Student: The target is TsaE from Bacillota, a tRNA threonylcarbamoyladenosine biosynthesis protein. Its site mixes greasy side chains with charged and polar ones, so how does a minibinder cover the former while satisfying the latter?

The target sequence is: MRIEIHSIEETQALAQAIARLCQNKHVVITLDGDLGAGKTTWTKAFGKALGVTSTINSPTFTILKSYTQGNGQPLHHIDAYRLEGASQDLGFEDCFDEGITVVEWSQFIQDQLPEDRLSLSFEEGIDENRVITMEAKGDVSKSILEGYHD

The starting binder, 64 residues long, is: SLEIILAAVREMLTEEDPDYRRYLEYNLREILNDGDTPEEEKRQARNAYEQIIRTIQEVERERQ

Folding the sequences together gives this model.
């Protein structure tokens, strides 16, 4: 599903709609795309819509940062950039089994991702225009994507 | 943690990645410019960035 975005508010509205559909579910979401394409804006709005009250920032310097949703379940945020070929077990499997996990740069840990996942690809356009392409694998993520309107 | 990031940088088997320096700088600026981010978190991010950059420079020297 390809979505044209014309403003930061539209990126935020998409995040809010997906968060509503993810509420009280175990979901893995991958966010991929270039710097400045809107991944951080989307993630902040997504977490806020799930009731996260603490400030959500890039986990680049911690690899993994965990938050508490309004329903008490965890929201895990992972930056996998440059982790391809690393010899260390980083414990991501435990994150995927509870709450919601958002993974940036998921191609670097492709072999560790669960089959059931929602994938968002961010493309920068002219000016503030963006394109977000959403794809789903597995029954839960497909149900979420099928529930999205607009 | 920072130790894991530093170990991953030292274990990189590929050539220098100039995009990684740009990526680190971009994300540091995003954190430092966020008005809602606590000052302690900003300080920790800056310290982590500096240590990662030093480690990259050490690895580059060892490959020359």
């Amino acid at each position: 599903m390809r979505i044209e975005i014309h403003s930061i508010e539209e990126t935020q509205a998409l995040a809010q709609a997906i968060a509503r559909l993810c509420q009280n579910k175990h979901v893995v979401i991958t966010l991929d795309g270039d710097l400045g394409a809107g991944k951080t804006t989307w993630t902040k709005a997504f977490g806020k819509a799930l009731g996260v009250t603490s400030t959500i920032n890039s986990p680049t310097f911690t690899i993994l940062k965990s938050y508490t949703q309004g329903n008490g379940q965890p929201l895990h945020h992972i930056d996998a950039y440059r982790l391809e070929g690393a010899s260390q077990d980083l414990g991501f499997e435990d994150c995927f089994d509870e709450g919601i996990t958002v993974v940036e740069w998921s191609q670097f840990i492709q072999d560790q991702l669960p089959e059931d996942r929602l994938s968002l690809s961010f493309e920068e356009g002219i000016d503030e225009n963006r394109v977000i392409t959403m794809e789903a694998k597995g029954d839960v993520s497909k149900s979420i994507l099928e529930g999205y309107h607009d | 943690s920072l130790e894991i990031i530093l170990a991953a940088v030292r274990e990189m088997l590929t050539e220098e990645d100039p995009d990684y320096r740009r990526y680190l700088e971009y994300n540091l600026r995003e954190i430092l410019n966020d008005g809602d981010t606590p000052e302690e978190e900003k300080r920790q991010a800056r310290n982590a960035y500096e240590q990662i950059i030093r480690t990259i420079q050490e690895v580059e020297r060892e490959r020359q």

Tutor: Every structure and outcome here is a computed prediction, with nothing measured. The binder's three helices gather around target Phe61, and the second also reaches target Leu35, Asp79 and Arg82. Each mutant is compared with the baseline, the best design so far.

Student: Does p.Tyr26His outperform the starting design?

Tutor: No, predicted binding is on par, so the baseline stays. In the second helix, histidine rests against target Leu35 as tyrosine does. Binder Glu30 gains a hydrogen bond to target Thr40, while binder Asn27 loses one to target Ser58.

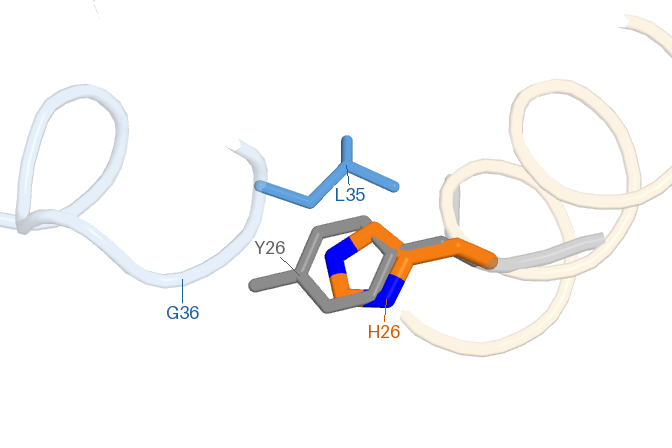
The p.Tyr26His change, with the old side chain gray, the new one orange, and target Leu35 and Gly36 blue. Throughout, dashed lines are the polar contacts of just the one model drawn; the text counts only contacts that most of the models share.

Student: Does p.Ala7Arg leave binding intact?

Tutor: Yes, essentially untouched in the prediction, and it is not kept. This first-helix alanine has no stable target contact. Arginine forms a salt bridge with target Asp89, perhaps too exposed to water to add much.

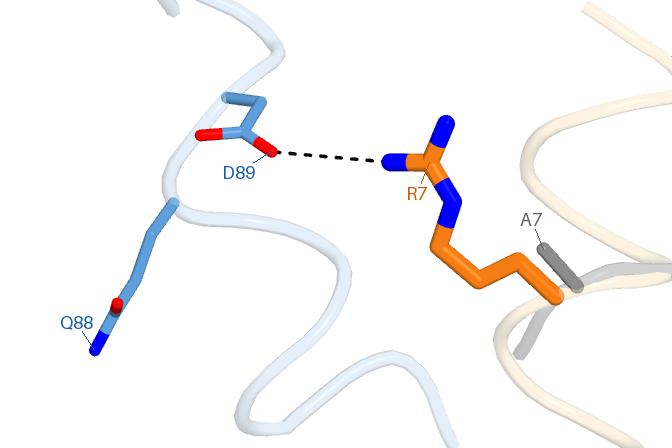
The p.Ala7Arg change beside target Gln88 and Asp89.

Student: Suppose I say p.Leu2Met + p.Ala7Thr impairs recognition. True?

Tutor: Not true; modelled recognition stays steady, and so does the baseline. Neither original first-helix residue holds the target. Methionine only grazes target Phe61, and threonine finds no lasting partner.

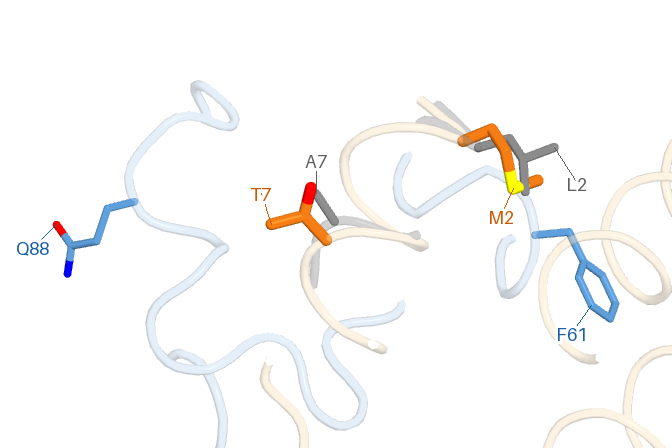
The p.Leu2Met + p.Ala7Thr changes with target Phe61 and Gln88.

Student: Is p.Glu11Leu + p.Ala45Phe deleterious?

Tutor: Yes, severely so for predicted binding. In the first helix, leucine trades a hydrogen bond to target Ser87's backbone for a brush with target Ala86. In the third, phenylalanine meets target Phe61 as alanine does. Its bulk may crowd that spot, but neither change is isolated.

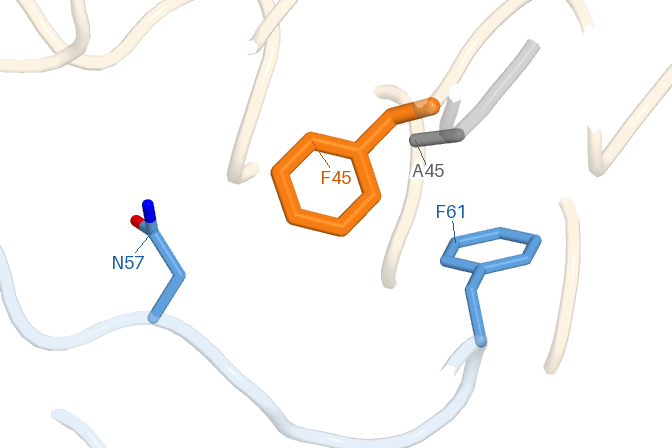
The p.Ala45Phe change with target Asn57 and Phe61.

Student: Is binding impaired by p.Glu11Lys?

Tutor: Not at all; predicted binding is enhanced, and this becomes the baseline. Lysine gives up the bond to target Ser87 and just reaches target Gly85. Meanwhile, binder Glu16 replaces binder Asp17 in a salt bridge with target Arg82. A positive charge may suit this target loop, which carries acidic residues.

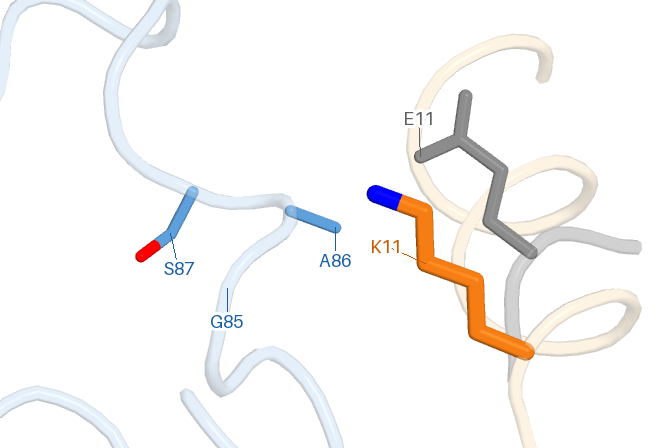
The p.Glu11Lys change beside target Gly85, Ala86 and Ser87.

Student: Does p.Tyr26Val outperform this new baseline?

Tutor: No, it is predicted to underperform. Valine loses tyrosine's contact with target Leu35, probably because it is too short. Target Arg82 also switches back from binder Glu16 to Asp17.

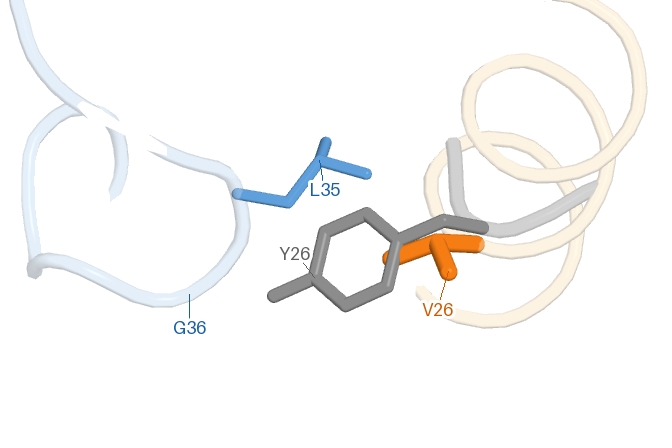
The p.Tyr26Val change with target Leu35 and Gly36.

Student: Does binding survive p.Tyr23Phe?

Tutor: No, computed binding suffers greatly. This second-helix tyrosine nestles among target Leu35, Thr60, Asp79, Tyr81 and Trp105, hydrogen bonding to the aspartate and tryptophan. Without its hydroxyl, the binder cannot be placed reliably, which suggests that this pocket needs a polar partner.

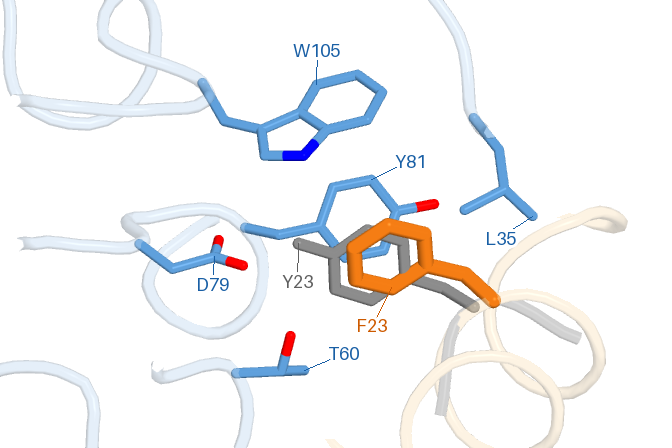
The p.Tyr23Phe change with target Leu35, Thr60, Asp79, Tyr81 and Trp105.

Student: Is it true that p.Ile31Tyr would impair recognition?

Tutor: True, and the predicted loss is large. This second-helix isoleucine lies against target Phe61. Tyrosine keeps that contact and adds target Asn57, but binder Leu24 comes off Phe61, so the ring may disturb neighboring packing.

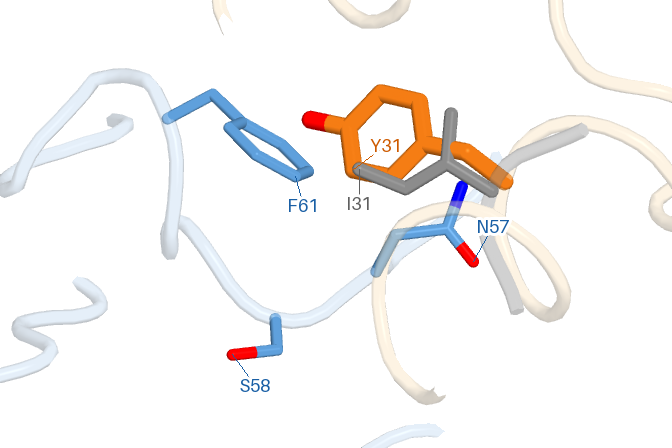
The p.Ile31Tyr change with target Asn57, Ser58 and Phe61.

Student: Is p.Tyr26Phe harmful?

Tutor: Yes, modelled binding is weaker. The ring still meets target Leu35, though target Arg82 again trades binder Glu16 for Asp17. Since histidine is tolerated here, a polar group on the ring may matter.

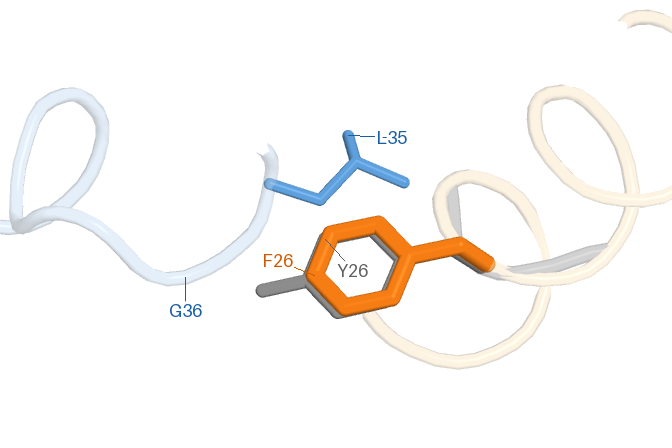
The p.Tyr26Phe change beside target Leu35 and Gly36.

Student: Is binding impaired by p.Ile31Val?

Tutor: Yes, it is predicted to weaken. One carbon smaller, valine loses target Phe61 and only skims target Asn57 and Ser58, probably leaving a gap.

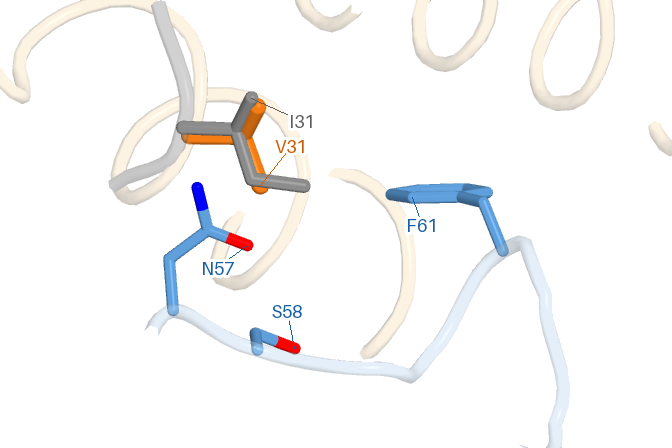
The p.Ile31Val change with target Asn57, Ser58 and Phe61.

Student: Does p.Ile31Phe beat the baseline?

Tutor: No, its computed binding falls far short. Phenylalanine settles against target Asn57 and Ser58 instead of Phe61, which also loses binder Leu24. As with tyrosine, the ring seems to fit poorly.

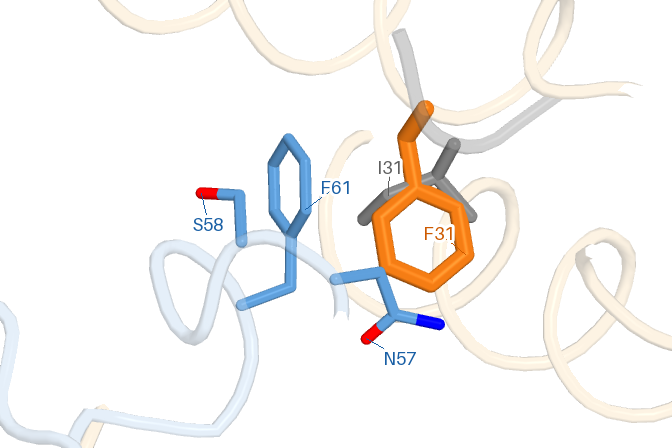
The p.Ile31Phe change beside target Asn57, Ser58 and Phe61.

Student: Does p.Leu6Phe + p.Asp17Phe leave binding intact?

Tutor: Yes, predicted binding improves, and both changes join the baseline. These positions, in the first and second helices, have no stable target contact before or after. Binder Lys11 gains a hydrogen bond to target Gly85's backbone, while binder Asn27 stops packing against target Ser58. The contacts do not clearly explain the gain, and neither change can take sole credit.

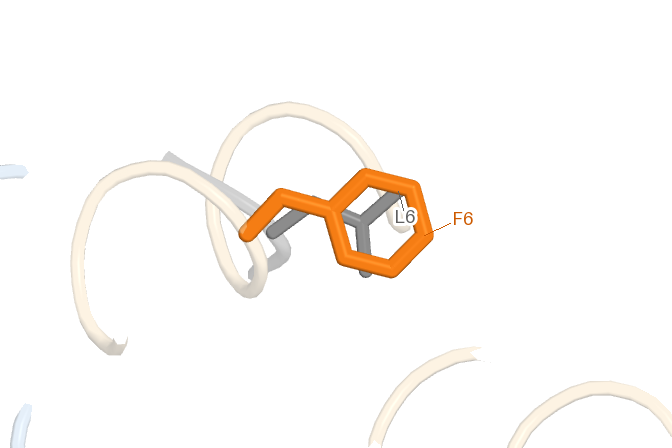
The p.Leu6Phe change, with no target residue near enough to draw.

Student: Suppose I say p.Ile31Met + p.Asp34Ile impairs recognition. True?

Tutor: True, predicted recognition is badly impaired. The pair replaces the isoleucine on target Phe61 and removes a loop aspartate's salt bridge with target Lys44. No dependable bound arrangement emerges, and either change could be responsible.

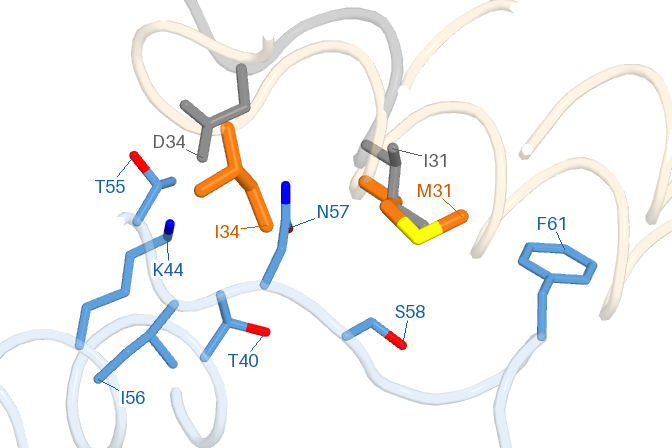
The p.Ile31Met + p.Asp34Ile changes laid onto the earlier design's pose, with target residues including Lys44, Asn57 and Phe61.

Student: Is p.Ile5Val + p.Tyr20Ile deleterious?

Tutor: Yes, expected binding is far weaker. In the first helix, valine retains contact with target Ile63. In the second, tyrosine lies against target Tyr81 and Arg82, whereas isoleucine hardly reaches Tyr81. Binder Lys11 also loses its bond to target Gly85. The missing ring is a plausible cause, but the changes are not separated.

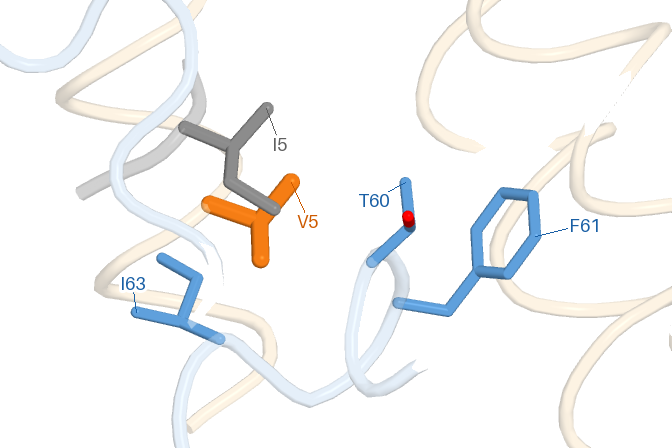
The p.Ile5Val change with target Thr60, Phe61 and Ile63.

Student: Does p.Tyr26Ala impair binding?

Tutor: Yes, heavily, by prediction. In this baseline, tyrosine covers target Leu35 and hydrogen bonds to target Gly36's backbone. Alanine keeps only a faint touch on Leu35, and binder Lys11 lets go of target Gly85.

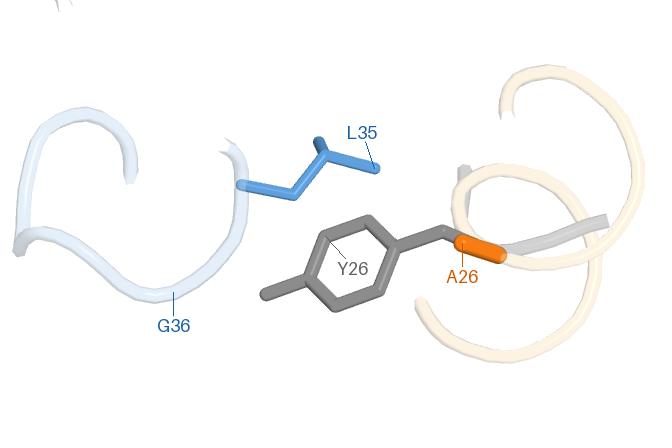
The p.Tyr26Ala change with target Leu35 and Gly36.

Student: Is it correct that p.Tyr23His outperforms the baseline?

Tutor: Correct; it is predicted to bind better and is kept. Histidine retains the hydrogen bond to target Asp79 and packing with target Tyr81 and Trp105, giving up the Trp105 bond and contact with target Leu35 and Thr60. Binder Tyr26, Asn27 and Ile31 gain packing against target Gly36, Ser58 and Asn57, respectively. Unlike phenylalanine, histidine can satisfy the aspartate, and its smaller ring may let the helix settle closer.

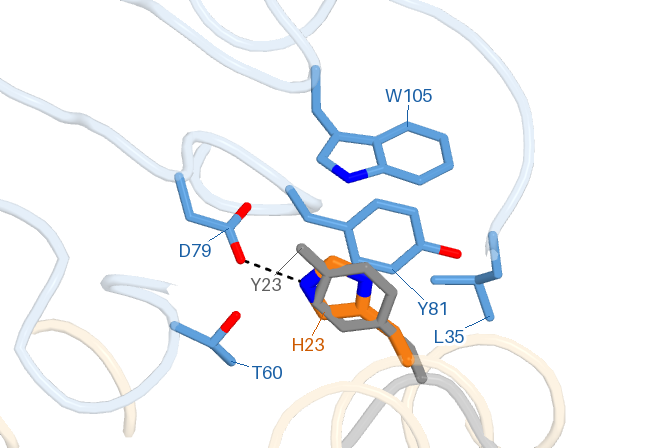
The p.Tyr23His change with target Leu35, Thr60, Asp79, Tyr81 and Trp105.

Student: Does p.Tyr26Lys leave binding intact?

Tutor: No, modelled binding drops sharply. Tyrosine lies across target Leu35 and Gly36, whereas the lysine mutant has no trustworthy placement. A flexible, charged chain probably cannot replace that flat surface.

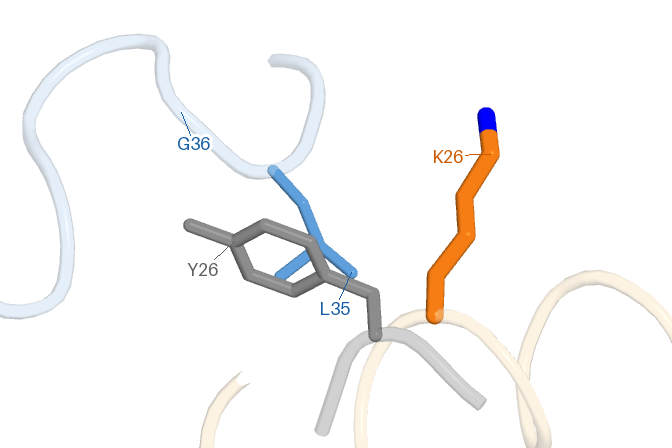
The p.Tyr26Lys change with target Leu35 and Gly36.

Student: Which design is best overall?

Tutor: The one carrying p.Leu6Phe + p.Glu11Lys + p.Asp17Phe + p.Tyr23His. It is predicted to bind far better than the start, with a confidently modelled interface.

Its sequence is: SLEIIFAAVRKMLTEEFPDYRRHLEYNLREILNDGDTPEEEKRQARNAYEQIIRTIQEVERERQ

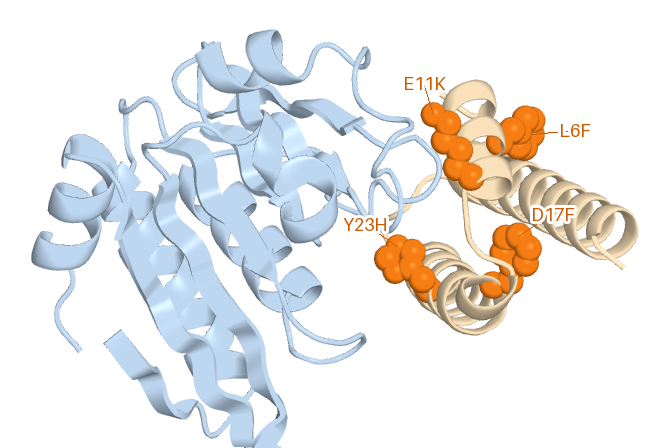
The final complex, with the target pale blue, the binder pale orange, and side chains that differ from the start as orange spheres.

Student: So what does this target want from a binder?

Tutor: The predictions favor a snug hydrophobic cradle for target Phe61, built from binder Ile5, Leu24, Leu28, Ile31, Ala45, Ala48, Tyr49 and Ile52. Binder position 31 prefers isoleucine to valine or an aromatic ring. Position 23 needs a hydrogen bond donor for target Asp79, with histidine ahead of tyrosine and phenylalanine to be avoided. Position 26 favors a ring with a polar group against target Leu35, over small, purely greasy or lysine side chains.

Around the edge, they favor binder Lys11 and, as a pair, Phe6 and Phe17. Keeping binder Tyr20 against target Tyr81 and Arg82, binder Asp34 beside target Lys44, and binder position 45 small also looks prudent, though that evidence comes only from paired changes.